Interviewer: The target is an NADP-dependent oxidoreductase domain-containing protein from Endopterygota, possibly a single domain of it: MSPQTVKLNNGLEIPIFGLGTWKSNPGEVTQAVEDAIDAGYRHIDCAFIYQNEKEIGVALAKKFKEGKIKREDIFVTSKLWNAFHSPHLVEGALRQSLQNLGLDYLDLYLIHWPIGFKEGGELFPIDADGKMQFSNVDYVDTWRAMEKLVQQGLVKSIGLSNFNKRQIEDILKVAKFPLP

The starting design is a 68-residue minibinder: GLTVWRPVTKRVGDRDLVLQYSYDEDDDDDDPTARVVIRDADDPGGPPLMIIQNLSREDAEELAELFS

The predicted pose of the binder on its target:
């Protein structure tokens, strides 16, 4: 089965995770995470848009109760979805992922894509003509909100995914790298 | 996959930052598999200041040159 994407008005393609071969039923991802931890894996790479964080959280909670690992033994990543780039939405989005995963902090929280989507509605906001709706939020402002999460102790590290060199340079020009 | 780290150091403001990057040399050149980690040189055991994922090998290498 070929990977599925949503083609944006500017020609970019974003994979629709949850369709095709990457998909796990809720019980499948729970078991996969349990099996990975039993096999010695200590990094779980999550994202809000994968819509499986609660099921991953079930596996994590079970392994912590068993005493196999402690929270500090496992590195947990999640990602801020495109519809939550506005600075006032960033903490709430993070806290939703924390609640889903059953965690008090993330080891790494990434801006999932540099592209902001229309906010306040669907995770993939497509109009009646099939056109993706964007926000005008500047990812530099999103990055500043991400830095506040580090200061609050909600995440240990922050970062970027799917940014190109020029977009990364924009962030580096304004990054303050707050101390914990 | 094989990971290659090429650390470089640059002073940014009042900090010395270390940039390390990796990519899987066995992957297709067109795949954006590079990863960049930026750390405080004065706190090497602490959490990274920034992690960048899913960028091209070319972009990772150019960022390292920007740091040098």
């Amino acid at each position: 089965m070929s990977p599925q994407t949503v083609k944006l008005n500017n020609g970019l393609e974003i994979p629709i995770f949850g369709l095709g071969t990457w998909k796990s039923n809720p019980g499948e991802v729970t078991q996969a995470v349990e099996d990975a931890i039993d096999a010695g894996y200590r990094h779980i790479d999550c994202a809000f848009i994968y819509q499986n964080e609660k099921e991953i959280g079930v596996a994590l909670a079970k392994k912590f109760k068993e005493g196999k690992i402690k929270r500090e033994d496992i590195f947990v990543t999640s990602k801020l979805w495109n519809a939550f780039h506005s600075p006032h939405l960033v903490e709430g989005a993070l806290r939703q992922s924390l609640q889903n995963l059953g965690l008090d902090y993330l080891d790494l929280y990434l801006i999932h894509w540099p592209i902001g989507f229309k906010e306040g509605g669907e995770l993939f906001p497509i109009d009646a003509d099939g056109k993706m709706q964007f926000s005008n939020v500047d990812y530099v402002d999103t990055w500043r909100a991400m830095e506040k999460l580090v200061q609050q102790g909600l995440v240990k590290s922050i970062g970027l995914s799917n940014f190109n060199k020029r977009q990364i340079e924009d962030i580096l020009k304004v990054a303050k790298f707050p101390l914990p | 996959g094989l990971t290659v780290w090429r650390p470089v150091t640059k002073r940014v403001g009042d900090r010395d930052l270390v940039l390390q990057y990796s990519y899987d040399e066995d992957d297709d050149d067109d795949d954006p598999t590079a990863r960049v980690v930026i750390r405080d040189a004065d706190d090497p055991g602490g959490p990274p200041l920034m992690i960048i994922q899913n960028l091209s090998r070319e972009d990772a290498e150019e960022l390292a040159e920007l740091f040098s």

Where does it sit?

Designer: Every structure and binding effect here is a prediction, with no experiment behind it. Binder I51 and Q53 lie on a strand that pairs with the backbone of target I158, L160 and N162. The binder's helix meets target K165, I168 and E169, while binder R15, L17, L49 and M50 gather around target F177.

Interviewer: What happens with I51L+L63K+F67Y?

Designer: Binder I51 touches target L108, helix residue L63 touches target I168, and loop residue F67 grazes target L172. The variant ranks far lower than the start, which stays. No reliable pose emerges. Putting lysine against hydrophobic I168 may be costly, but no substitution is isolated.

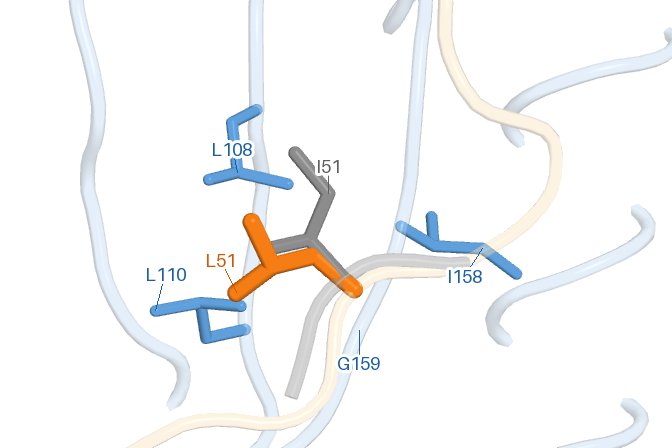
I51L overlaid on the earlier pose, old side chain gray and new orange, with target L108, L110 and I158 in blue. In every panel, a dashed line is a polar contact in that particular model; the description keeps to bonds found in a majority of the models.

Interviewer: And S22W+R35M?

Designer: Neither strand residue has a steady target contact beforehand. Predicted binding is stronger, making this the running best. W22 reaches target V6 and L8, while M35 makes no lasting contact. Tryptophan covering a hydrophobic patch is the likely reason, though the substitutions come together.

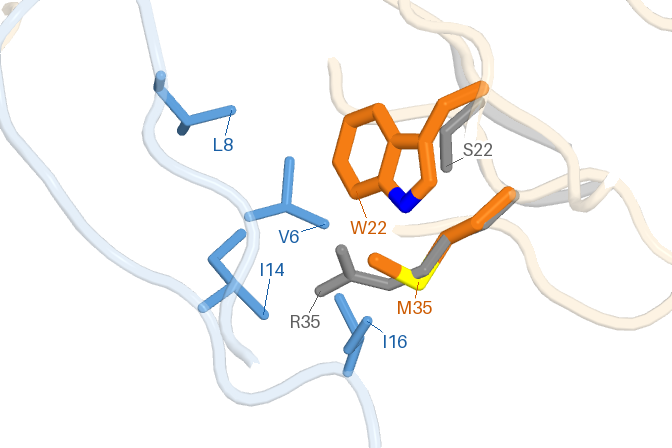
S22W+R35M, with the old binder overlaid on the new pose, and target V6, L8, I14 and I16.

Interviewer: What about D43N+Q53E?

Designer: Binder D43 sits in a loop off the interface; Q53 touches target L110 and pairs with target L160 and N162. The ranking hardly moves, so neither is kept. E53 approaches the like-charged target D45 but retains the backbone hydrogen bonds, which may explain the tolerance.

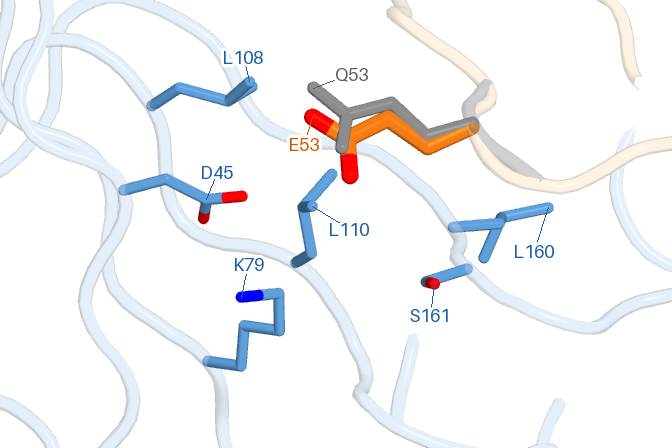
Q53E with target D45, K79, L110 and L160.

Interviewer: How does L2F+Q20R+E62N fare?

Designer: On the binder's strands, L2 touches target I16 and Q20 grazes target L8 and N9; on its helix, E62 meets target K165. Predicted binding is about unchanged, and the running best stays. F2 shifts to target F17 and the others keep their partners, suggesting an even trade.

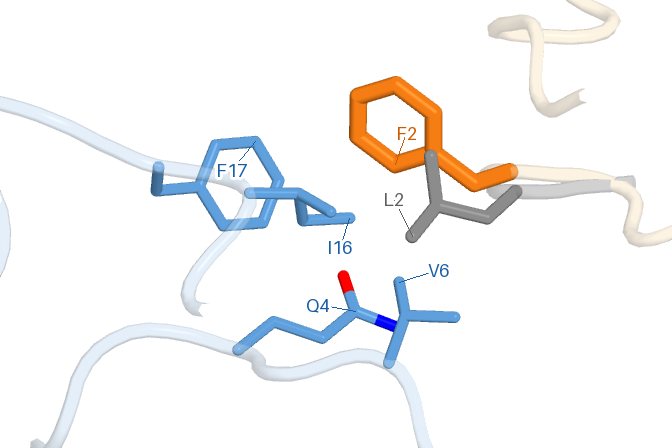
L2F with target V6, I16 and F17.

Interviewer: And L2M+I51V+Q53E?

Designer: The old residues touch target I16, L108 and L110, respectively. This variant ranks about level and is set aside. M2 loses its contact, V51 keeps L108, and E53 adds a hydrogen bond to target S161. The strand pairing survives, probably what matters most.

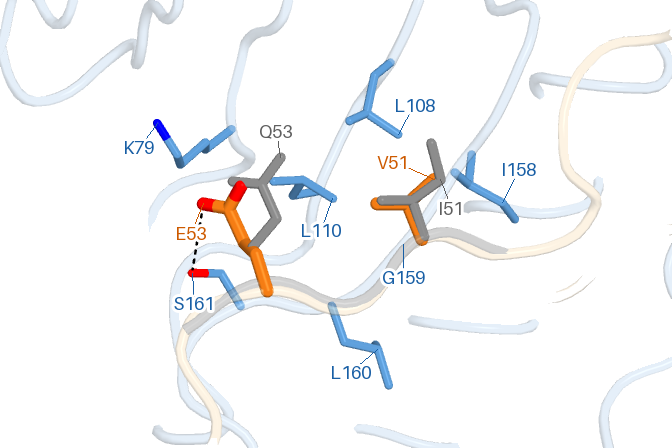
Q53E+I51V with target L108, L110, I158 and S161.

Interviewer: What comes of L2M+D16L?

Designer: Binder L2 rests against target I16, while strand residue D16 has no steady partner. The pair underperforms in silico and is dropped. M2 only brushes target Q4, L16 finds no partner, and binder R15 loses its hydrogen bond to target F177. Replacing D16 may unsettle neighbouring R15.

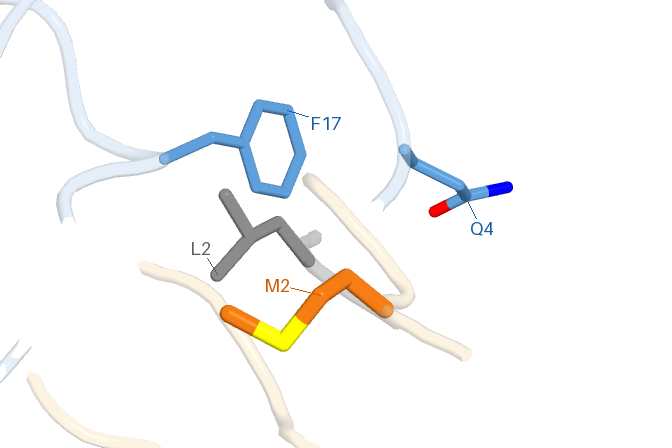
L2M, with the old binder overlaid on the new pose, and target Q4 and F17.

Interviewer: What about Q20E+I51V+L55I?

Designer: Binder Q20 grazes target L8 and N9, I51 touches target L108, and L55, on the pairing strand, skims target F163 and I168. The variant roughly ties in silico, so nothing carries forward. E20 settles against L8, I55 against I168, and V51 keeps L108, apparently without much net benefit.

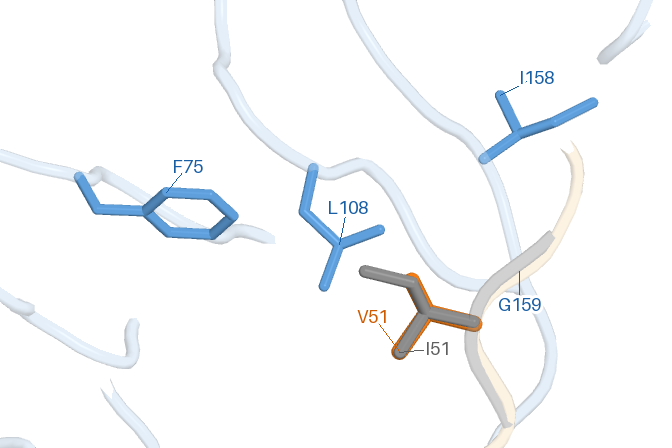
I51V with target F75, L108 and I158.

Interviewer: And P48A+L49Y+Q53R?

Designer: Binder loop residue P48 makes a backbone hydrogen bond to target S157, L49 touches target F177, and Q53 touches target L110. Predicted binding is weaker, and the running best stands. A48 keeps its bond, Y49 adds target L179, and R53 forms a salt bridge with target D45 but leaves L110. Losing that packing, or proline's rigidity, may outweigh the gains.

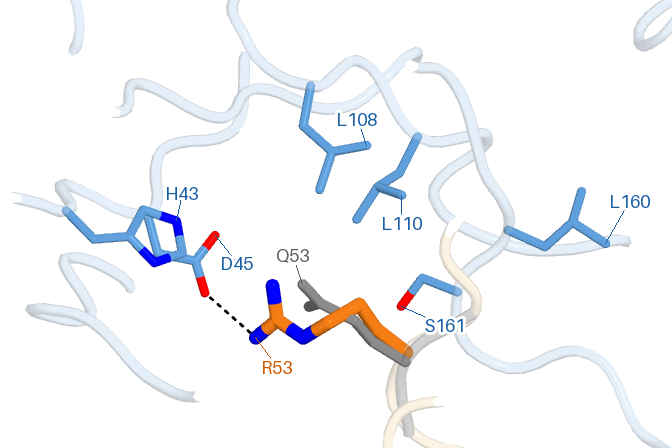
Q53R with target D45, L110 and L160.

Interviewer: How does L2M+Q53E do?

Designer: Binder L2 starts against target I16, and Q53 against target L110. It ranks about the same and is not adopted. M2 loses contact, while E53 holds L110 and the backbone pairing, so the nearby target D45 again seems tolerable.

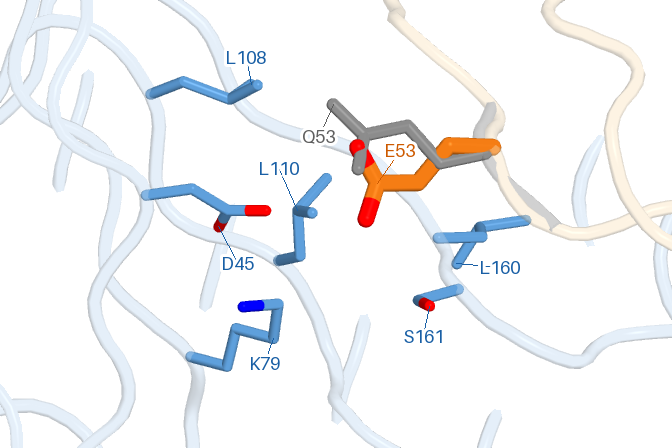
Q53E with target D45, L110 and S161.

Interviewer: And L2M+I51V+L55I?

Designer: Binder L2 and I51 touch target I16 and L108, and L55 skims target F163 and I168. This combination outperforms the running best in silico and replaces it. M2 and V51 keep those partners, and I55 sits more firmly on I168. Beta-branched valine and isoleucine suit strands, which may help, but both also appear in the level variant containing Q20E. The contacts don't explain the difference.

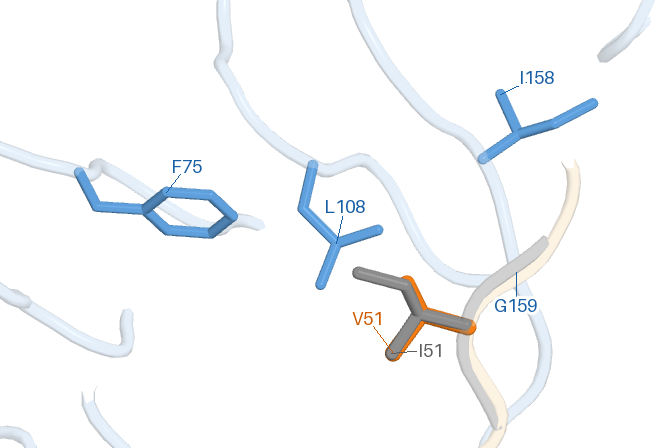
I51V with target L108, I158 and G159.

Interviewer: What happens with V8A+L19M+Q53E?

Designer: Binder V8, in a loop, and L19, in a strand, lack steady target contacts; Q53 touches target L110. The variant ranks higher, and all three carry forward. A8 and M19 stay off the target, E53 keeps the pairing, and binder M50 gains target L160. Since earlier variants with Q53E are level, a subtle adjustment within the binder is plausible, though unproven.

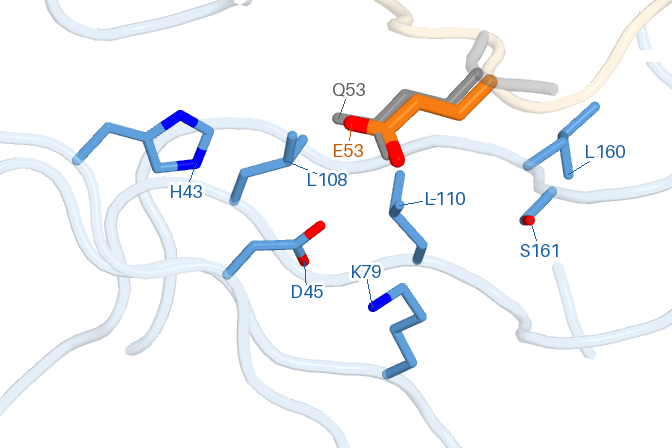
Q53E with target H43, D45, L110 and L160.

Interviewer: What about E53D+N54D?

Designer: Binder E53 touches target L110, while N54 hydrogen-bonds to target S161 and touches target N162. Predicted binding is much the same, so the running best remains. The shorter D53 loses L110 but keeps the backbone bonds, and D54 keeps both partners. L110 contact thus seems dispensable here, which weakens it as an explanation for the R53 variant.

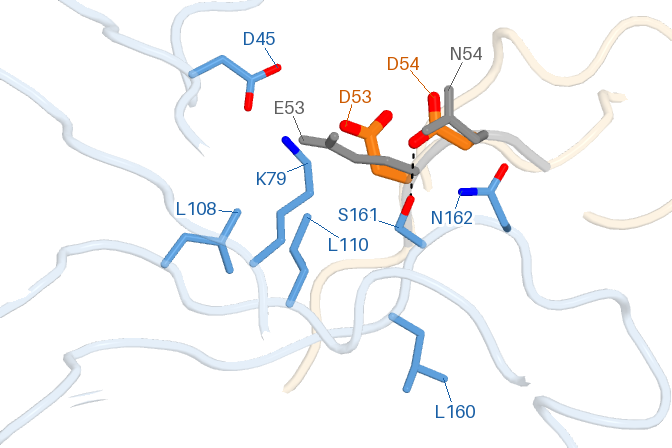
E53D+N54D with target D45, L110, S161 and N162.

Interviewer: And P32L+E65R?

Designer: Neither binder P32, in a loop, nor E65, in the helix, steadily touches the target. The pair ranks lower and is discarded. L32 just brushes target N162, and R65 has no partner. The contacts offer no explanation; a looser loop or altered charge balance might contribute.

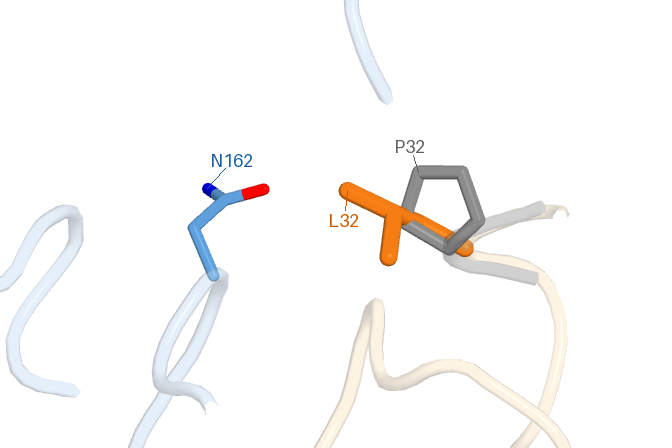
P32L with target N162.

Interviewer: How does R15N+P47R+L63V fare?

Designer: Binder R15 hydrogen-bonds to the backbone of target F177 and lies against F177 and L179. Loop residue P47 touches target K156, and L63 touches target I168. The variant underperforms in silico and is not kept. N15 merely grazes target K176, R47 bonds to the backbone of target K156 and P178, and V63 touches target K165 and I168. Losing arginine's reach at position 15 may cost more than the new bonds repay.

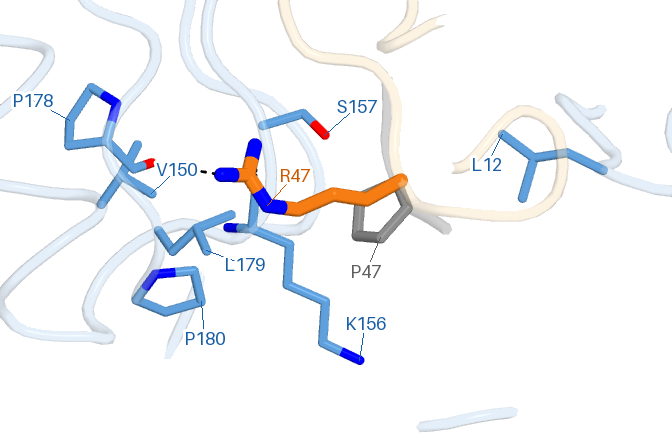
P47R with target K156, S157 and P178.

Interviewer: And L17M+I52R+L66F?

Designer: Binder strand residues L17 and I52 touch target F177 and I168, and helix residue L66 touches target E169. Predicted binding is far weaker, leaving the running best in place. The complex has no dependable pose. Burying arginine's charge beside I168 is a likely cause, though the other substitutions may contribute.

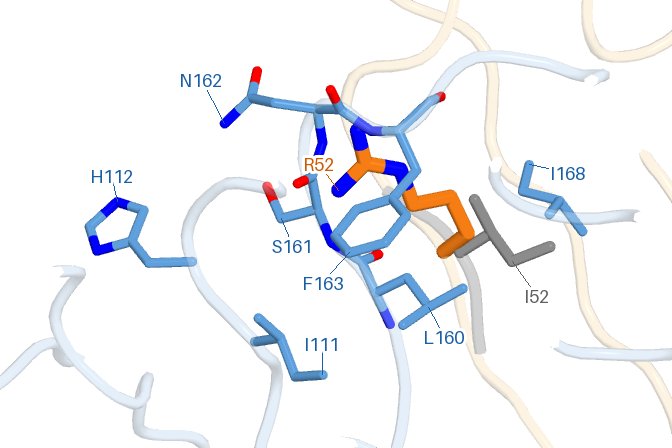
I52R overlaid on the earlier pose, with target L160, F163 and I168.

Interviewer: Which design is best overall?

Designer: The one carrying L2M+V8A+L19M+S22W+R35M+I51V+Q53E+L55I, which ranks far higher than the start and has a confidently predicted interface: GMTVWRPATKRVGDRDLVMQYWYDEDDDDDDPTAMVVIRDADDPGGPPLMVIENISREDAEELAELFS

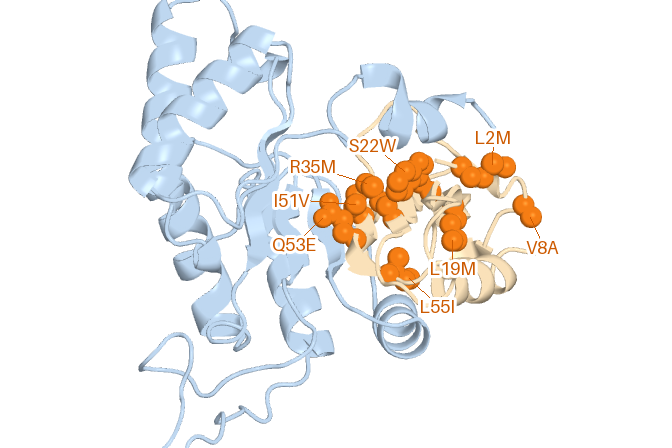
The whole final complex, target pale blue and binder pale orange, with side chains that differ from the start as orange spheres.

Interviewer: What does this target want from a binder?

Designer: The predictions favor a strand whose positions 51 and 53 pair with the backbone of target I158, L160 and N162. Valine or isoleucine suits binder position 51, against target L108, while 53 accepts glutamine, glutamate or aspartate.

They also favor hydrophobic support around that strand: binder M50 against target W143, L160, L172 and F177, binder I52 and L63 against target I168, and binder L17 and L49 against target F177, whose backbone the long binder R15 reaches. Binder W22 adds an aromatic contact near the target's N-terminus, with I16 in the final model.

The cautions all come from combined substitutions. The predictions disfavor variants that put positive charge at binder 52 or 63, shorten R15, make D16 hydrophobic, or replace the loop prolines at 32, 47 and 48, even when a new salt bridge or hydrogen bond appears.